Mutating an antibody Fv against homoserine dehydrogenase

The target, from a Gammaproteobacteria bacterium, is homoserine dehydrogenase, possibly a single domain of it: MSDIPIMSIEDVETACYLRMNALDQPGVLAEVSEVFAQHNISLEAVLQKEPAEGADKVHLVLLTKKVTESNINAAIAEVESFDEIEGSVARIRLEHLD

The starting antibody Fv: VH: EVQLQQSGAELVRPGALVKLSCKASGFTFGLKQIHWVKQRPEQGLELIGWIAEKSGLTIYDPKFQDKASITADTSSNTAYLQLSSLTSEDTAVYYCARRRPLSLGYWGQGTTLTVSS VL: DIKMTQSPSSMSASLGESVTITCKASRDISKFLSWYQQKPWKSPKTLIYYADNLADGVPSRFSGSGSGQDYSLTISSLESDDTATYYCLQQKGSLGTFGSGTKLELK

Folding the sequences together gives this model.
Amino acid sequence: MSDIPIMSIEDVETACYLRMNALDQPGVLAEVSEVFAQHNISLEAVLQKEPAEGADKVHLVLLTKKVTESNINAAIAEVESFDEIEGSVARIRLEHLD
Amino acid sequence: EVQLQQSGAELVRPGALVKLSCKASGFTFGLKQIHWVKQRPEQGLELIGWIAEKSGLTIYDPKFQDKASITADTSSNTAYLQLSSLTSEDTAVYYCARRRPLSLGYWGQGTTLTVSS
Amino acid sequence: DIKMTQSPSSMSASLGESVTITCKASRDISKFLSWYQQKPWKSPKTLIYYADNLADGVPSRFSGSGSGQDYSLTISSLESDDTATYYCLQQKGSLGTFGSGTKLELK
Repeated sequence: MSDIPIMSIEDVETACYLRMNALDQPGVLAEVSEVFAQHNISLEAVLQKEPAEGADKVHLVLLTKKVTESNINAAIAEVESFDEIEGSVARIRLEHLD
Repeated sequence: EVQLQQSGAELVRPGALVKLSCKASGFTFGLKQIHWVKQRPEQGLELIGWIAEKSGLTIYDPKFQDKASITADTSSNTAYLQLSSLTSEDTAVYYCARRRPLSLGYWGQGTTLTVSS
Repeated sequence: DIKMTQSPSSMSASLGESVTITCKASRDISKFLSWYQQKPWKSPKTLIYYADNLADGVPSRFSGSGSGQDYSLTISSLESDDTATYYCLQQKGSLGTFGSGTKLELK
């Protein structure tokens, strides 16, 4: 019986839905997108929702192409360090449907 | 009111180690991303590196990678710059700055370090 | 690593004049550039972010422009209070790089 390498969870590739609350200021979306580019994460779609009632913040929604867990964790950590990003980035992993 | 308050001036001998501090107050989310900047007398600004408080991720300019160590203490909202093996080249003013969208929007008052034999 | 070439290194100008300071990046930085003013013995102060957006509390006689690799800061209607050193900073890469600075003196 041959040895078959066991893939670590961090090597699994999935597409992800990401949502975050950001200050509504020039350049915020561009800077967030640049972090993903630097981690070699392609974006399938980007949506910026208008601010809720009286808020100075917007919801940013990103849909990524397939990415390893380690790469997207690194990108999320960097984005969460930005002053313009409130709290944590919410993540939903998208699985293929047959 | 938001503020970055840096530790006081330091006079140290060559070969010593020093740890400079930068305390954040008035910010809703604490430190977030803190950058350290060096300015030697009559010289320009050099970025040493930065820390992301939550993850502990640090990034250094290669020329400072064996000189500087950046850490943070979440409980006190304080970032630190440790400089080792001090020489006269390390005599400078050191600033901390908190990142804002596409800028370093908040700056500490600076800490003067003098390395004297 | 992104190199920033700032010019001139120093300049003199008269009250009421307009001056322009330039920064050139070694590669496209996509407007990820900010401008700072530093007076003697003081911390830097942010003037412009994202190439052409005025920071809060900064007079409108300061303006930024540029894209790609080429950026400039223009100060119109110079006042004596504008005597300072000016720096650009790129933040396209994971580590930012400052320009070498421009010392502005009013004659």

The site spans two target helices, one carrying Glu31 and Glu34, the other Glu78, Glu80 and Ser81. Beside them lie a loop around Pro26 and an acidic loop containing Asp83, Glu84 and Glu86. Antibody residues are marked HC (heavy chain) or LC (light chain) and numbered sequentially along each chain; unmarked residues belong to the target. Every structure and outcome here is a computed prediction, with no measurement behind it. Each variant is compared with the working design, the best one so far.

1. HC R99M replaces a CDR-H3 arginine that forms salt bridges with Glu31 and Glu84 and rests against Phe82. Predicted binding is greatly reduced, and the starting design stays. The model cannot place this variant reliably. Methionine is long but uncharged, which suggests that this acidic spot needs the positive charge.

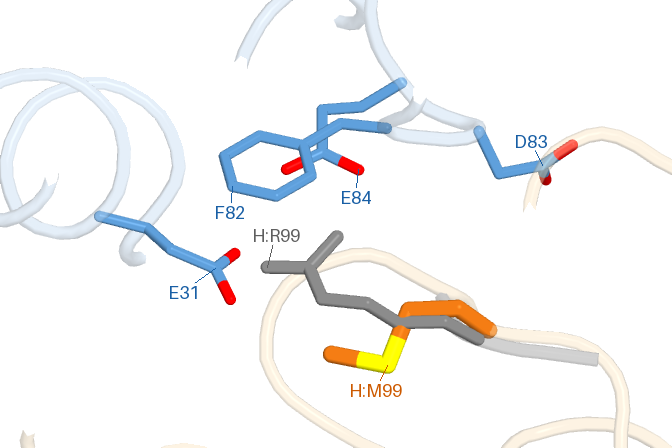
HC R99M, laid onto the earlier pose near Glu31, Phe82, Asp83 and Glu84, with the old side chain gray, the new one orange and target residues blue. Here and below, any dashes link polar atoms that lie close in one sampled model; the text follows the consensus of the predictions, so the two can differ.

2. HC K32G + HC P101L changes a CDR-H1 lysine that hydrogen-bonds to the backbone of Glu80, Phe82 and Ile85, and a CDR-H3 proline lying against Glu84. Predicted binding is improved, and both mutations enter the working design. Glycine only grazes Ser81, but leucine contacts Gln25 and Glu84 and makes backbone hydrogen bonds to Asp83 and Glu84. Unlike proline, leucine has a backbone NH to donate, which may help, although this pair cannot tell us what each mutation contributes.

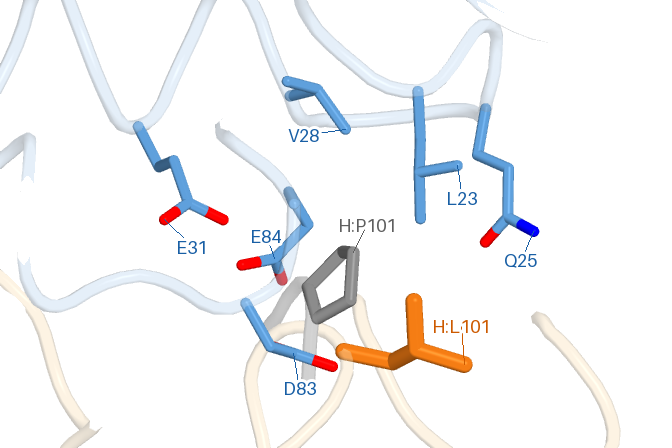
HC P101L among Leu23, Gln25, Val28, Glu31, Asp83 and Glu84.

3. HC G32D puts aspartate in place of the glycine that grazes Ser81. This is predicted to be severely damaging, so glycine stays. No dependable complex emerges. A likely cause is repulsion, since the new carboxylate would face Asp83 and the backbone oxygens that earlier accepted hydrogen bonds from lysine.

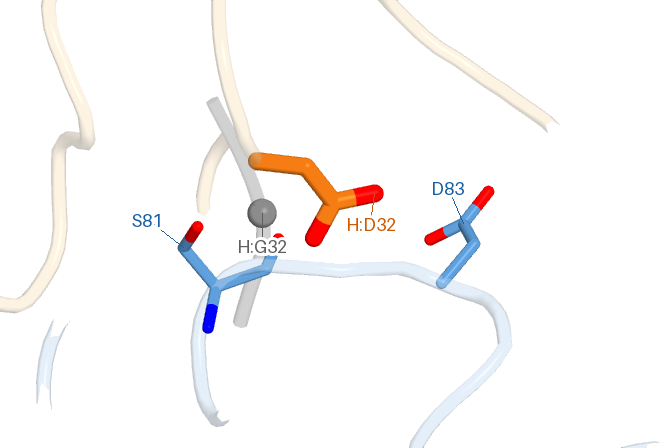
HC G32D beside Ser81 and Asp83.

4. HC S55Y enlarges a CDR-H2 serine that scarcely reaches Ala77. By the model, the variant is more likely to bind, and it becomes the working design. Tyrosine lies against Ala77, Glu80 and Ser81 and hydrogen-bonds to the Glu80 backbone. Covering this end of the helix apparently outweighs losses elsewhere: HC Trp50 leaves Glu78, and HC Arg99 gives up salt bridges to Asp83 and Glu84, while HC Arg98 picks up Asp83.

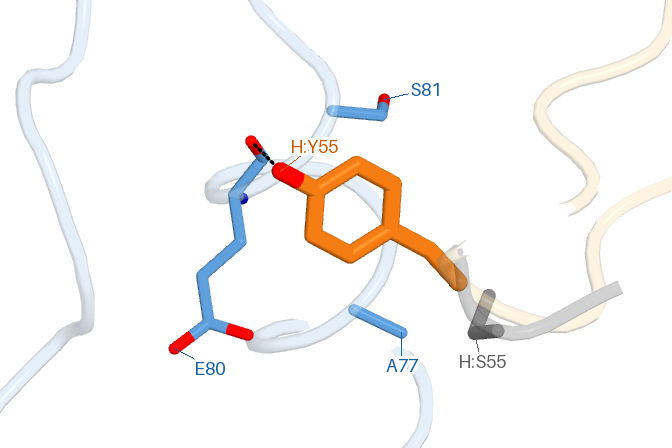
HC S55Y with Ala77, Glu80 and Ser81.

5. HC R100Y exchanges a CDR-H3 arginine that leans on Asp83. Predicted binding is essentially unchanged, and the working design keeps arginine. Tyrosine holds the Asp83 contact and also reaches Leu23, but neighboring HC Leu101 loses its packing against Glu84. The gains and losses may simply cancel.

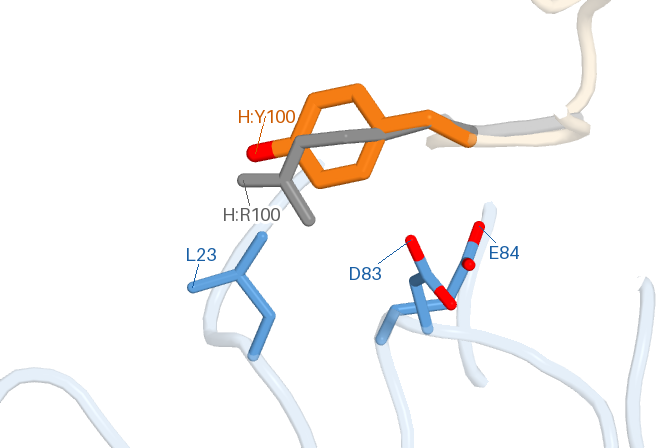
HC R100Y near Leu23, Asp83 and Glu84.

6. LC F32T + LC K92E alters a CDR-L1 phenylalanine that covers Ala30, Glu31 and Glu34, and a CDR-L3 lysine salt-bridged to Glu34. The model finds this variant far less likely to bind, and it is dropped. Threonine makes no lasting contact, and the new glutamate puts a negative charge next to Glu34. Lost packing and repulsion probably both contribute, in unknown shares.

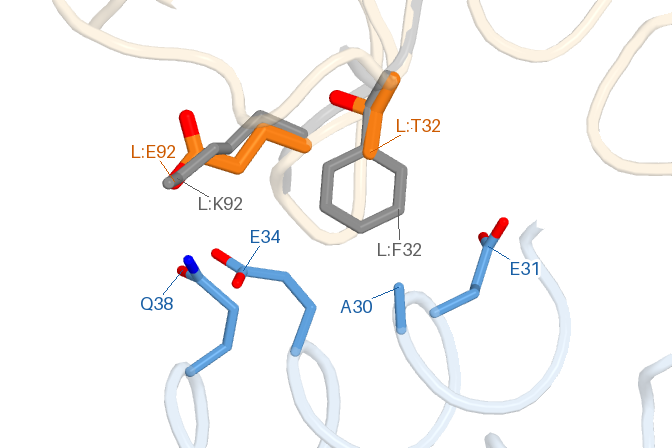
LC F32T + LC K92E with Ala30, Glu31, Glu34 and Gln38.

7. HC G32P + LC S94V changes two residues with only glancing contacts, the glycine now with Asp83 and the CDR-L3 serine with Glu78. Predicted binding is reduced, and neither mutation is kept. Proline settles against Asp83, while valine still only brushes Glu78. The contacts do not clearly explain the decline; proline may restrict the CDR-H1 backbone, but either mutation could be responsible.

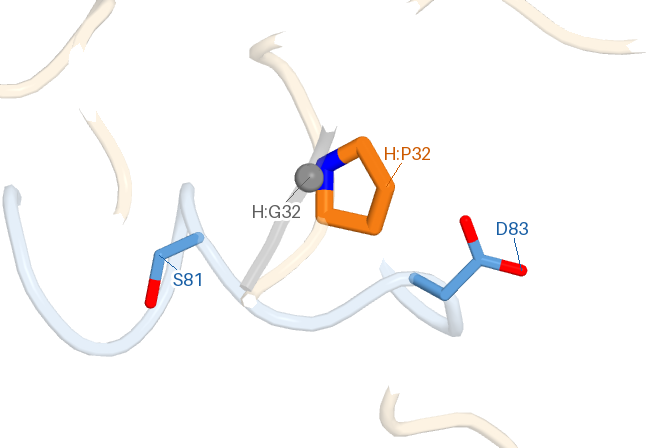
HC G32P beside Ser81 and Asp83.

8. HC Y55F + HC R100N removes the hydroxyl from the tyrosine bonded to the Glu80 backbone and replaces the arginine beside Asp83. The pair is predicted to be highly damaging and is set aside. The model finds no trustworthy arrangement for the complex. Since tyrosine was tolerated at HC position 100, losing that charge seems an insufficient explanation. The missing hydroxyl is one suspect, and the shorter reach of asparagine is another.

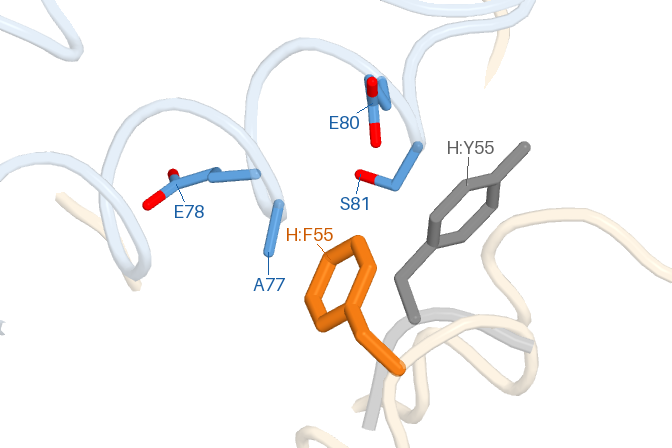
HC Y55F, laid onto the earlier pose near Ala77, Glu78, Glu80 and Ser81.

9. HC G32K returns the original lysine to the position where glycine just brushes Asp83. The mutation is predicted to be advantageous and joins the working design. Lysine again hydrogen-bonds to the backbone of Glu80, Phe82 and Ile85. Elsewhere, HC Phe29 regains Glu86, HC Arg100 forms a salt bridge with Asp83, and LC Tyr49 meets Pro26. A positive amine suits the exposed carbonyls at a helix end, which probably explains the preference. In hindsight, variant 2 likely advanced through HC P101L and despite HC K32G, showing why it pays to separate paired mutations.

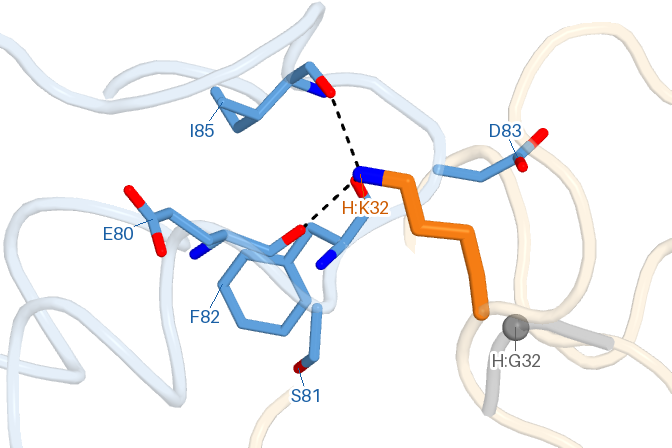
HC G32K with Glu80, Ser81, Phe82, Asp83 and Ile85.

10. LC K92A trims away the lysine side chain that lies against Glu34 and pairs with its charge. Predicted binding is reduced, so lysine remains. Alanine makes a backbone hydrogen bond to Gln38 but no longer engages Glu34. Together with variant 6, this suggests that the salt bridge is worth keeping.

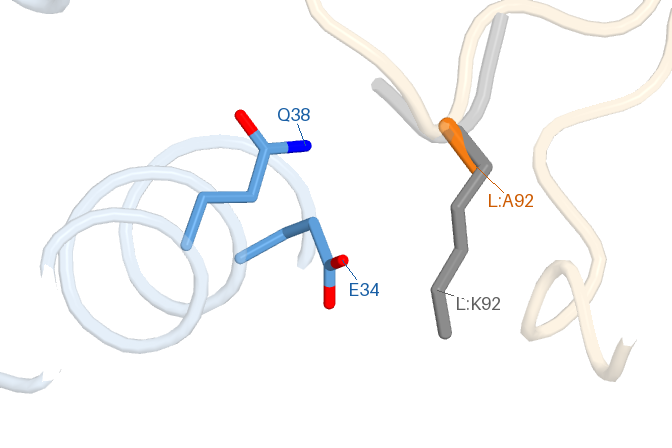
LC K92A near Glu34 and Gln38.

11. LC F32H substitutes a smaller, more polar ring for the phenylalanine spanning Ala30, Glu31 and Glu34. This variant is less likely to bind, by the model, and is not carried forward. Histidine retains only the Ala30 contact. Glutamates have nonpolar carbon stems, and phenylalanine probably covers those of Glu31 and Glu34 more effectively.

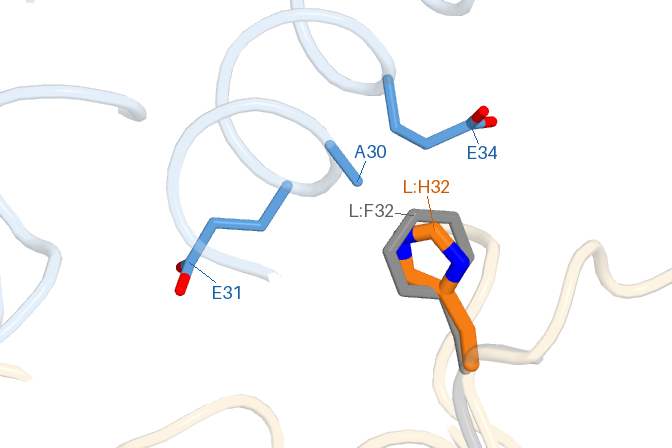
LC F32H with Ala30, Glu31 and Glu34.

12. LC F32D + LC N53W changes the same phenylalanine along with a CDR-L2 asparagine that touches Pro26. Predicted binding is sharply reduced, and the working design stands. Tryptophan keeps the Pro26 contact, whereas aspartate finds no stable partner on the acidic helix. Loss of the phenyl ring is the likelier cause, in line with the threonine and histidine variants, though a cost from tryptophan cannot be excluded.

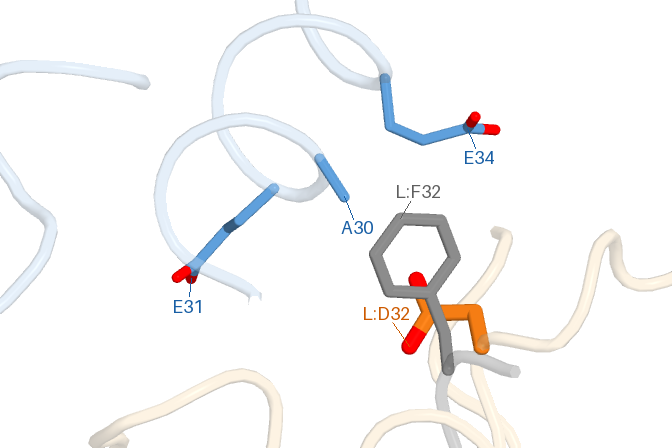
LC F32D with Ala30, Glu31 and Glu34.

13. HC Q33M replaces a CDR-H1 glutamine that sits against Ser81 and hydrogen-bonds to it. The model rates the variant much less likely to bind, so glutamine is retained. Methionine contacts Ser81 and Phe82, but its hydrogen bond to Ser81 runs only between backbones. The salt bridge from LC Lys92 to Glu34 also disappears. The added packing seems a poor substitute for glutamine's polar amide.

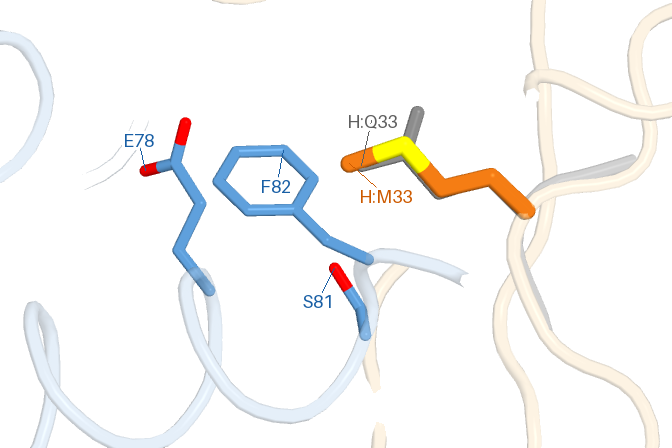
HC Q33M near Glu78, Ser81 and Phe82.

14. LC N53S shortens the asparagine next to Pro26. The mutation is predicted to be tolerated, with no clear gain, and is not adopted. Serine still touches Pro26, and LC Tyr50 now does too. This contact apparently does not depend on the asparagine amide.

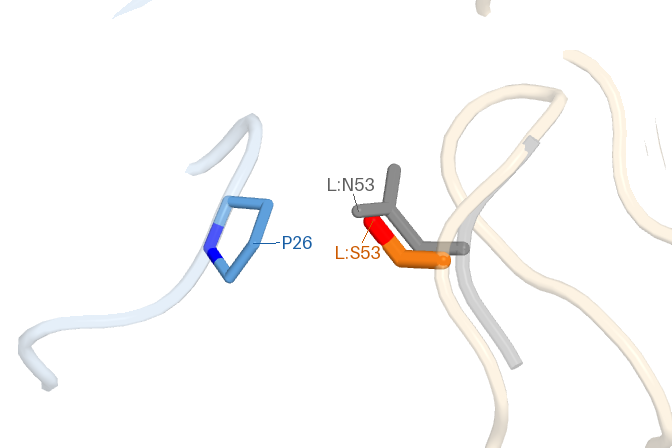
LC N53S beside Pro26.

15. LC Y49D swaps out a framework tyrosine that rests on Pro26. Predicted binding is reduced, and tyrosine stays. Aspartate makes no persistent contact, and small gains elsewhere, including LC Tyr50 reaching Pro26, do not compensate. Aromatic rings fit well against proline, so the cost may come from losing the ring, from adding negative charge near an acidic target, or from both.

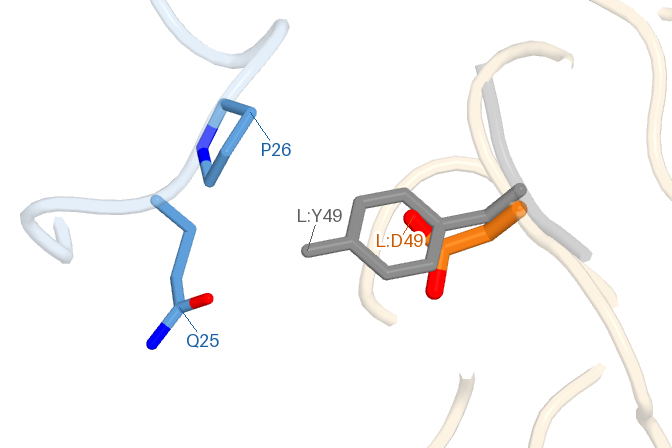
LC Y49D near Gln25 and Pro26.

The best design overall is variant 9, which differs from the start by HC S55Y + HC P101L. Its predicted binding is greatly improved over the starting Fv, and its interface is modelled with confidence.

Final sequence: VH: EVQLQQSGAELVRPGALVKLSCKASGFTFGLKQIHWVKQRPEQGLELIGWIAEKYGLTIYDPKFQDKASITADTSSNTAYLQLSSLTSEDTAVYYCARRRLLSLGYWGQGTTLTVSS VL: DIKMTQSPSSMSASLGESVTITCKASRDISKFLSWYQQKPWKSPKTLIYYADNLADGVPSRFSGSGSGQDYSLTISSLESDDTATYYCLQQKGSLGTFGSGTKLELK

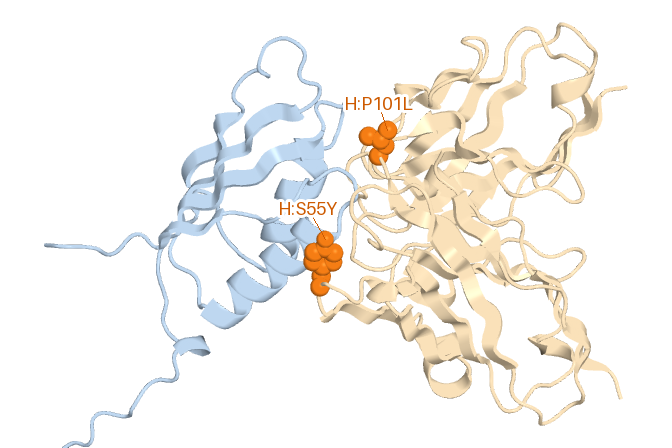
The final complex, with the target pale blue, the antibody pale orange and the side chains of HC S55Y + HC P101L as orange spheres.

Against this target, the predictions favor well-placed positive charges: HC Lys32 at the backbone of Glu80, Phe82 and Ile85, HC Arg99 at Glu31, and LC Lys92 at Glu34. Around Glu80 and Ser81 they favor side chains that both pack and hydrogen-bond, namely HC Gln33 and HC Tyr55. Leucine is preferred to proline at HC position 101, where it meets Leu23 and Gln25 and bonds to Glu84 through its backbone. Aromatic rings suit the other side of the site, with LC Phe32 across Ala30, Glu31 and Glu34, and LC Tyr49 on Pro26. There is some latitude at HC position 100, which accepts tyrosine, and LC position 53, which accepts serine.

The predictions argue against shrinking those rings or trading the key charged and polar side chains for nonpolar ones of similar size. They also argue against adding aspartate or glutamate opposite this acidic surface, since every variant that does so has reduced predicted binding.